A surface that mixes charged side chains, exposed backbone and a few aromatic rings poses a chemical problem: a binder must replace the water it strips from polar groups while also fitting the nonpolar ones. Our site, on a catechol 2,3-dioxygenase-like lactoylglutathione lyase family enzyme, is such a surface, and the binder is a nanobody. Every structure and outcome here is computed, and none is measured.

Target sequence: MDTASVRYFVHDVDSSVGFYTGHLGFEVAFRAAGGFAVLSRGPLRLLLSATGGSGGATRPAADGRRPGPGGWNRIQISVDDLDGVVDELRSAGADFRNEIVVGNGGRQILLDDPSGNPVELFEPAAR

Starting nanobody: QLQLVESGGGLVQPGGSLRLSCEASGFTFRYRRMGWYRQAPGKQRELVAYILSESYKKYADSVKGRFTISRDNAKNTVYLQMNSLRPEDTAIYYCAKLRMGDGGPYVSYWGKGTPVTVSS

Here is the predicted structure of the unmutated complex.
Amino acid sequence: MDTASVRYFVHDVDSSVGFYTGHLGFEVAFRAAGGFAVLSRGPLRLLLSATGGSGGATRPAADGRRPGPGGWNRIQISVDDLDGVVDELRSAGADFRNEIVVGNGGRQILLDDPSGNPVELFEPAAR
Amino acid sequence: QLQLVESGGGLVQPGGSLRLSCEASGFTFRYRRMGWYRQAPGKQRELVAYILSESYKKYADSVKGRFTISRDNAKNTVYLQMNSLRPEDTAIYYCAKLRMGDGGPYVSYWGKGTPVTVSS
Repeated sequence: MDTASVRYFVHDVDSSVGFYTGHLGFEVAFRAAGGFAVLSRGPLRLLLSATGGSGGATRPAADGRRPGPGGWNRIQISVDDLDGVVDELRSAGADFRNEIVVGNGGRQILLDDPSGNPVELFEPAAR
Repeated sequence: QLQLVESGGGLVQPGGSLRLSCEASGFTFRYRRMGWYRQAPGKQRELVAYILSESYKKYADSVKGRFTISRDNAKNTVYLQMNSLRPEDTAIYYCAKLRMGDGGPYVSYWGKGTPVTVSS
């Protein structure tokens, strides 16, 4: 059993929960008042922390930098039919950072959540 | 099929109030960051306010305390309540569908606009 988790900072927990559960197959494992939720998808645990929330993870760094969404580090979700999943998400109005990229290991695209955090959709190459 | 339809603009006296509405269709509205922009005569289009949820809203300094952005997800509608209107609020007001970029939010789709004139 793997206990590692990934934390995403979000602008709003409720809308983020709706996005991940409605589009990406996550389920709510835990939800707290004050801007925090834990979502699960198989062995992946995704922690959602509101930037304006009361939790310890939202406190500024010693140098004054504040945690926030964005960047390029991301969770990766493997999918069997990338074209189909992308078509469905585009029809729902989801935002993508790029077009499908073909590489040695398979195909990928970057999806943004409502706060601008990246999610990678990845289709492994057939062997 | 994506549509943003503004309404509620018009002529109002200084100190008055107006409520703008924007009905959205063609995308999943309830997770979407939405905004109001305005363009005064001879000026560039500027952000007025945006909303991700009732718990996450941002306002331009020039309208703080006077304008309130809100949304009704059941009606796929975003609102702008404009109180204590001034002549400098005269502009065409645009509803916008936003996404986040490196420098902050930017508009991915514009409504057609609804004119607001504040004049005696």

Numbering is sequential along each chain and follows no antibody scheme. Each step modifies the parent, meaning the best design so far.

## Step 1: Positions 31, 33 and 100

For the binder carrying Tyr31 to Phe, Arg33 to Leu and Met100 to Tyr, predicted association is strongly disfavored relative to the parent. In the parent, Tyr31 lies against target Gly18, Phe19 and His23 and hydrogen-bonds to the Gly18 backbone. Arg33 bonds to target His11 and the Pro114 backbone, while Met100 rests on target Ser115. Neither Phe nor Leu can supply those bonds, but the variant cannot be placed reliably, so the cause is uncertain.

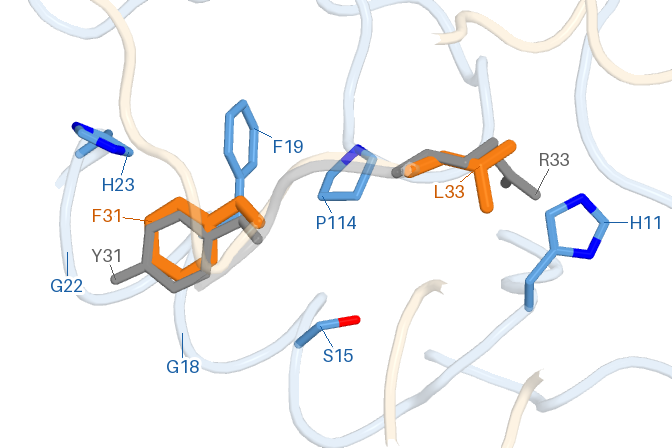
Tyr31 to Phe and Arg33 to Leu near target His11, Phe19 and His23, with old side chains gray, new ones orange and target residues blue. Only one of the repeated predictions is pictured each time, with dashes for its possible hydrogen bonds; the text counts only contacts that most of the models share.

## Step 2: Positions 27, 33 and 52

Introduce Phe27 to Asn, Arg33 to Phe and Leu52 to Trp, and what you get is a steep decline in predicted binding. The parent's Phe27 only grazes the target, whereas Leu52 sits against target His11 and Asp12. No dependable complex emerges; lost Arg33 bonds and crowding by two large rings are both plausible causes.

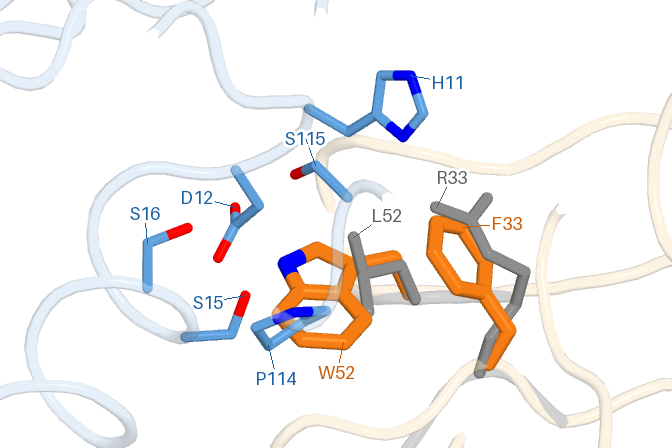
Leu52 to Trp and Arg33 to Phe, overlaid on the parent's pose near target His11, Asp12 and Pro114.

## Step 3: Positions 31 and 52

With Tyr31 to Leu and Leu52 to Val, modelled binding is greatly diminished, and the binding geometry is unresolved. Both side chains shrink, so they may no longer reach target Phe19 and Asp12, respectively. Hydrophobicity alone seems insufficient.

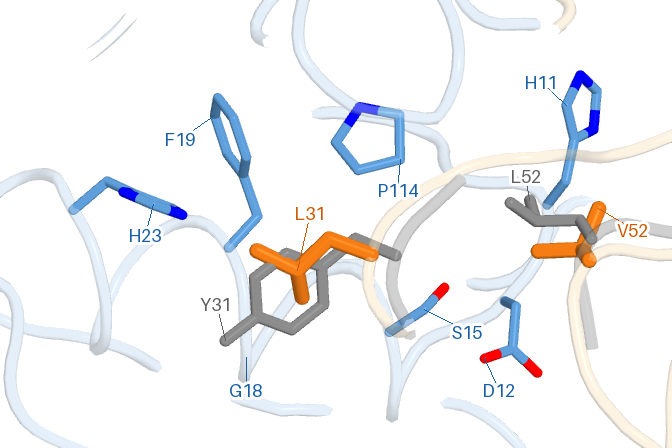
Tyr31 to Leu and Leu52 to Val near target Asp12, Phe19 and His23.

## Step 4: Position 100

For the binder carrying Met100 to Leu, computed association is strongly disfavored. This CDR3 methionine touches target Ser115, and branched leucine may adapt less easily in this parent. With no trustworthy model of the variant, however, that contact does not explain so large a loss.

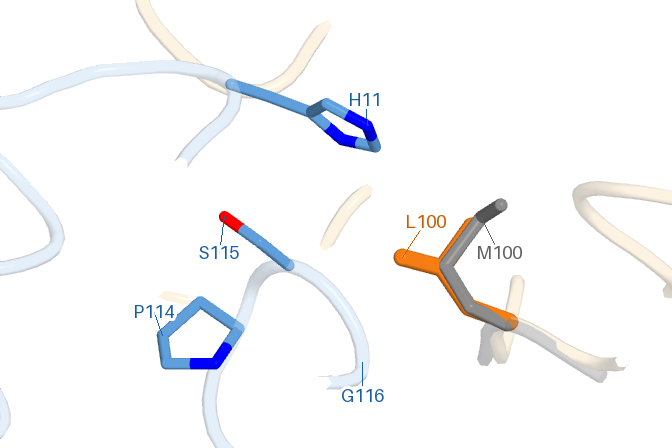
Met100 to Leu beside target His11 and Ser115.

## Step 5: Positions 56 and 99

Introduce Tyr56 to Thr and Arg99 to His, and predicted binding falls sharply. In the parent, Tyr56 leans on target His11, while Arg99 lies along target Asp95, bonds to the Phe96 backbone and forms a salt bridge with Asp112. The variant's placement is uncertain, but threonine lacks the ring, and short, mostly neutral histidine probably cannot keep the bridge.

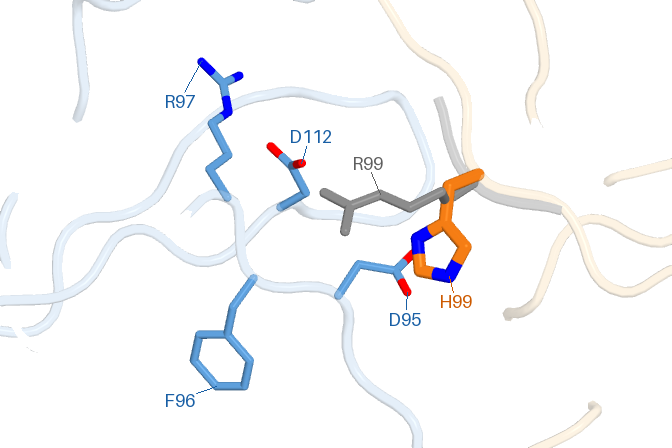
Arg99 to His, overlaid on the parent's pose near target Asp95, Phe96 and Asp112.

## Step 6: Positions 52, 98 and 100

With Leu52 to Ser, Leu98 to Gln and Met100 to Leu, expected binding is greatly diminished, and no clear docking arrangement appears. Serine probably gives up packing against target His11 and Asp12, while Leu98 only brushes target Asp95. Since Met100 to Leu is damaging alone in this parent, we cannot judge the other two.

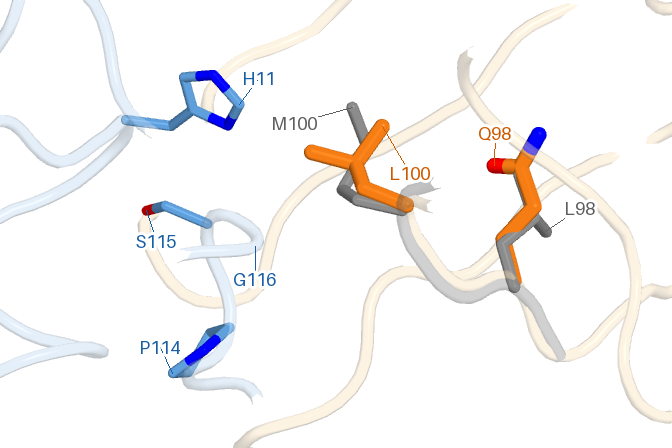
Met100 to Leu and Leu98 to Gln, overlaid on the parent's pose with target His11 and Ser115.

## Step 7: Position 53

For the binder carrying Ser53 to Gly, predicted association is favored over the parent. This CDR2 position loses its hydrogen bond to target Asp12, yet neighboring Leu52 gains contact with target Pro114. Glycine's small size and backbone freedom may let the loop settle better, outweighing a bond that water can replace. Gly53 is carried forward.

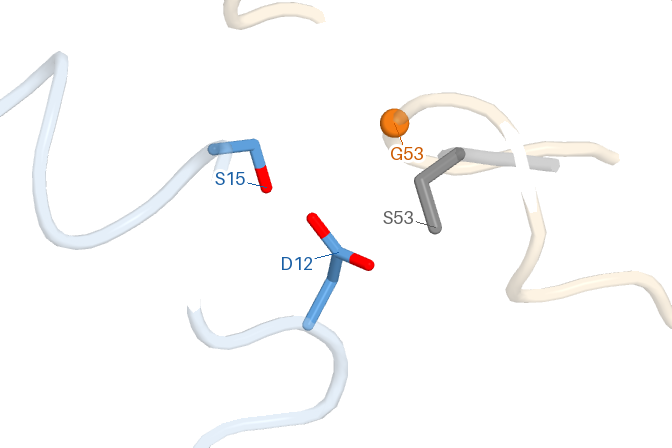
Ser53 to Gly beside target Asp12 and Ser15.

## Step 8: Positions 27, 33 and 56

Introduce Phe27 to Thr, Arg33 to Asn and Tyr56 to Arg, and you get a large decline in computed binding. Phe27 is peripheral, but Arg33 and Tyr56 both engage target His11. Asparagine can donate hydrogen bonds but may lack the reach, although without a credible complex this remains a guess.

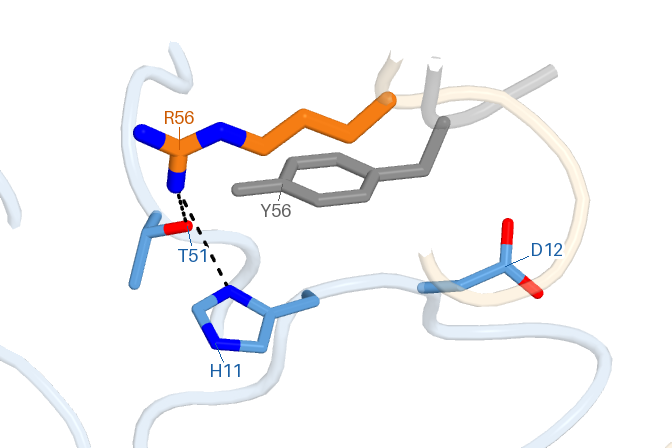
Tyr56 to Arg near target His11, Asp12 and Thr51.

## Step 9: Position 52

With Leu52 to Tyr, predicted binding is greatly diminished. The parent's leucine now nestles among target Asp12, Ser15 and Pro114. The variant has no well-defined placement, and a reasonable inference is that a long, rigid ring does not fit this space.

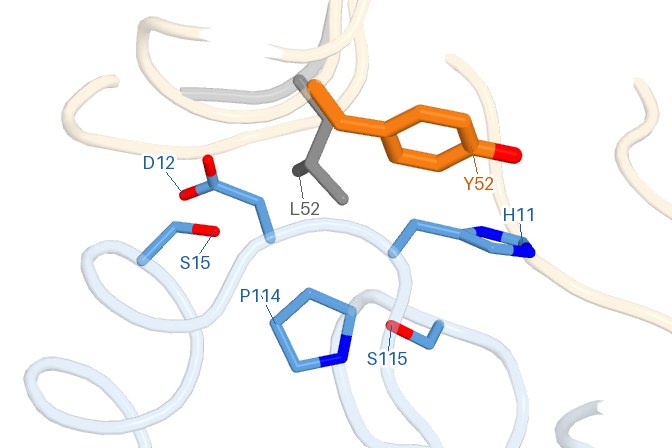
Leu52 to Tyr, overlaid on the parent's pose near target Asp12, Ser15 and Pro114.

## Step 10: Positions 30 and 101

For the binder carrying Arg30 to Ser and Gly101 to Arg, modelled association is favored. Position 30 skims target Ser15 before and after. Where Gly101 had no lasting contact, Arg101 forms a salt bridge with target Asp112 and lies against target Arg97; the nearby carboxylate may offset the repulsion between the arginines. Binder Tyr31 also gains contact with target Pro114. The substitutions are not tested separately, and both are carried forward.

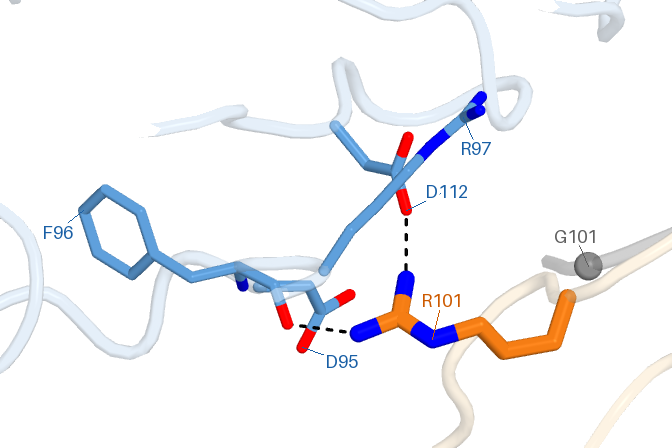
Gly101 to Arg near target Arg97 and Asp112.

## Step 11: Positions 54 and 99

Introduce Glu54 to Tyr and Arg99 to His, and predicted binding drops steeply. Position 54 loses a marginal contact with target Asp12. In this parent Arg99 simply packs against target Asp95, and histidine does too. The contacts do not explain the drop, though losing positive charge near an acidic patch may contribute.

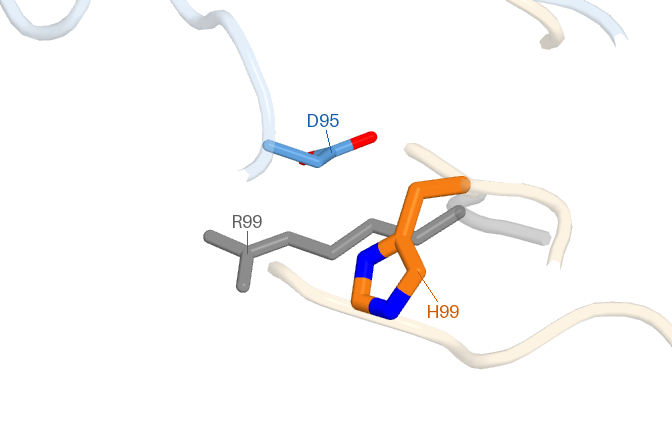
Arg99 to His beside target Asp95.

## Step 12: Positions 56 and 99 again

With Tyr56 to Ser and Arg99 to Tyr, computed binding is diminished. Ser56 still meets target His11, Tyr99 still meets target Asp95, and binder Leu52 gains contact with target Ser15. Keeping a contact need not preserve its value: serine offers less surface, and tyrosine no positive charge.

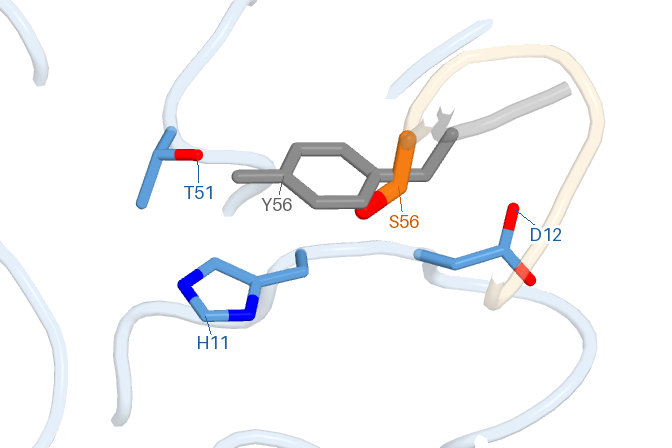
Tyr56 to Ser near target His11, Asp12 and Thr51.

## Step 13: Positions 31, 33 and 101

For the binder carrying Tyr31 to Arg, Arg33 to Trp and Arg101 to Lys, predicted association is strongly disfavored. The substitutions remove the ring facing target Phe19 and His23, replace the donor to target His11 and Pro114, and shorten the partner of target Asp112. The complex is too uncertain to show which matters most.

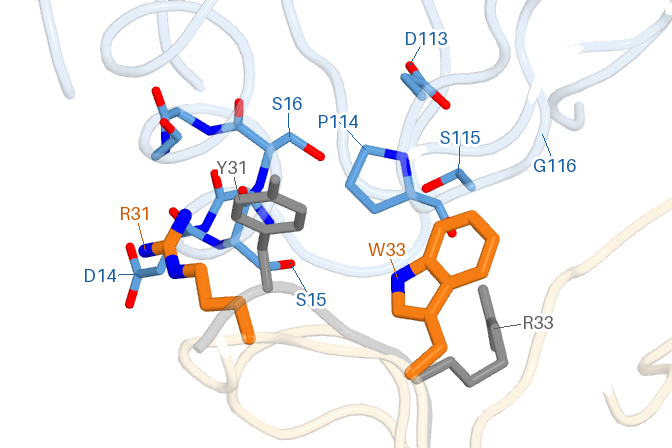
Tyr31 to Arg and Arg33 to Trp, overlaid on the parent's pose near target Ser15, Gly18 and Pro114.

## Step 14: Positions 31, 32 and 100

Introduce Tyr31 to Phe, Arg32 to Ser and Met100 to Tyr, and what you get is an improvement in predicted binding. Phe31 gives up a hydrogen bond to target His23 but lies against Gly18, Phe19 and His23. Ser32 loses both the bond to the target's Gly93 backbone and the salt bridge with Asp95. Tyr100 touches target His11 and Ser115, as methionine does in the parent.

These contacts do not readily explain the gain, though burying fewer polar groups at positions 31 and 32 may cost less. All three substitutions are carried forward. Two also appear in step 1, which casts suspicion on Arg33 to Leu there, although the backgrounds differ.

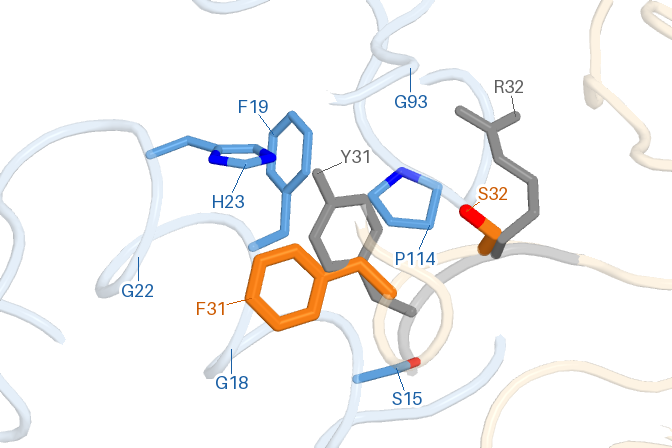
Tyr31 to Phe and Arg32 to Ser near target Phe19, His23 and Gly93.

## Step 15: Positions 100 and 101

With Tyr100 to Leu and Arg101 to Ile, predicted binding is roughly preserved, and the parent stays. Leu100 keeps contact with target Ser115 but loses His11. Ile101 makes no stable contact, yet binder Arg99 takes over the bonds to the target's Phe96 backbone and Asp112, which probably compensates. Compare step 4: the cost of Leu100 appears to depend on its surroundings.

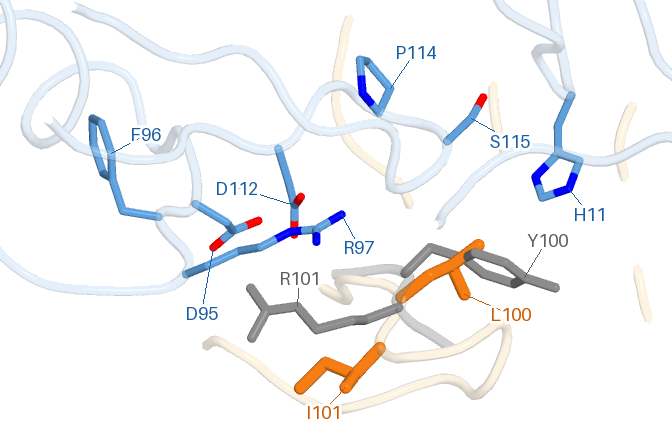
Tyr100 to Leu and Arg101 to Ile near target Phe96, Asp112 and Ser115.

## What the target asks of a binder

The best design is that of step 14, predicted to bind far better than the start. It carries Arg30 to Ser, Tyr31 to Phe, Arg32 to Ser, Ser53 to Gly, Met100 to Tyr and Gly101 to Arg.

Final sequence: QLQLVESGGGLVQPGGSLRLSCEASGFTFSFSRMGWYRQAPGKQRELVAYILGESYKKYADSVKGRFTISRDNAKNTVYLQMNSLRPEDTAIYYCAKLRYRDGGPYVSYWGKGTPVTVSS

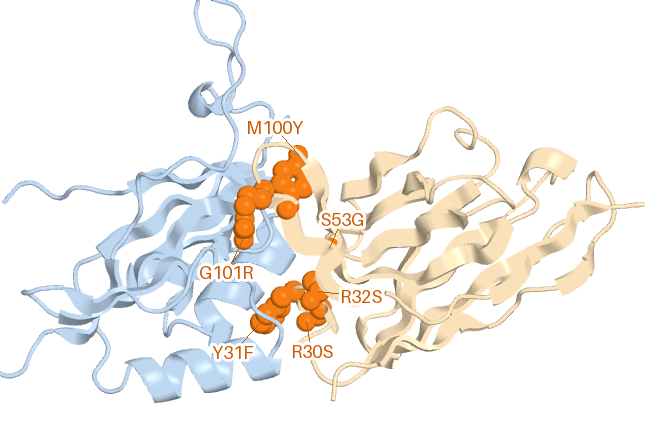
The final complex, with the target pale blue, the binder pale orange and side chains that differ from the start as orange spheres.

In CDR1, the predictions favor an aromatic ring at position 31 against the target helix bearing Phe19 and His23, and arginine at 33 to bond with target His11 and the Pro114 backbone. Every variant lacking Arg33 fares far worse, though none changes it alone. In CDR2 they favor leucine at 52, glycine at 53 and, less certainly, tyrosine at 56 against target His11.

In CDR3 they favor positive charge facing target Asp95 and Asp112, supplied by Arg99 and Arg101, with the latter apparently dispensable when Arg99 can take its role. Position 100 covers target Ser115 and accepts different side chains according to context. Binder Thr28 and Lys97, neither of them varied, bond to the target backbone at Ala92 and Gly93, respectively.

The predictions argue against bulky rings at 52 and, from combined substitutions only, against nonaromatic residues at 31 or replacing the arginines at 33 and 99.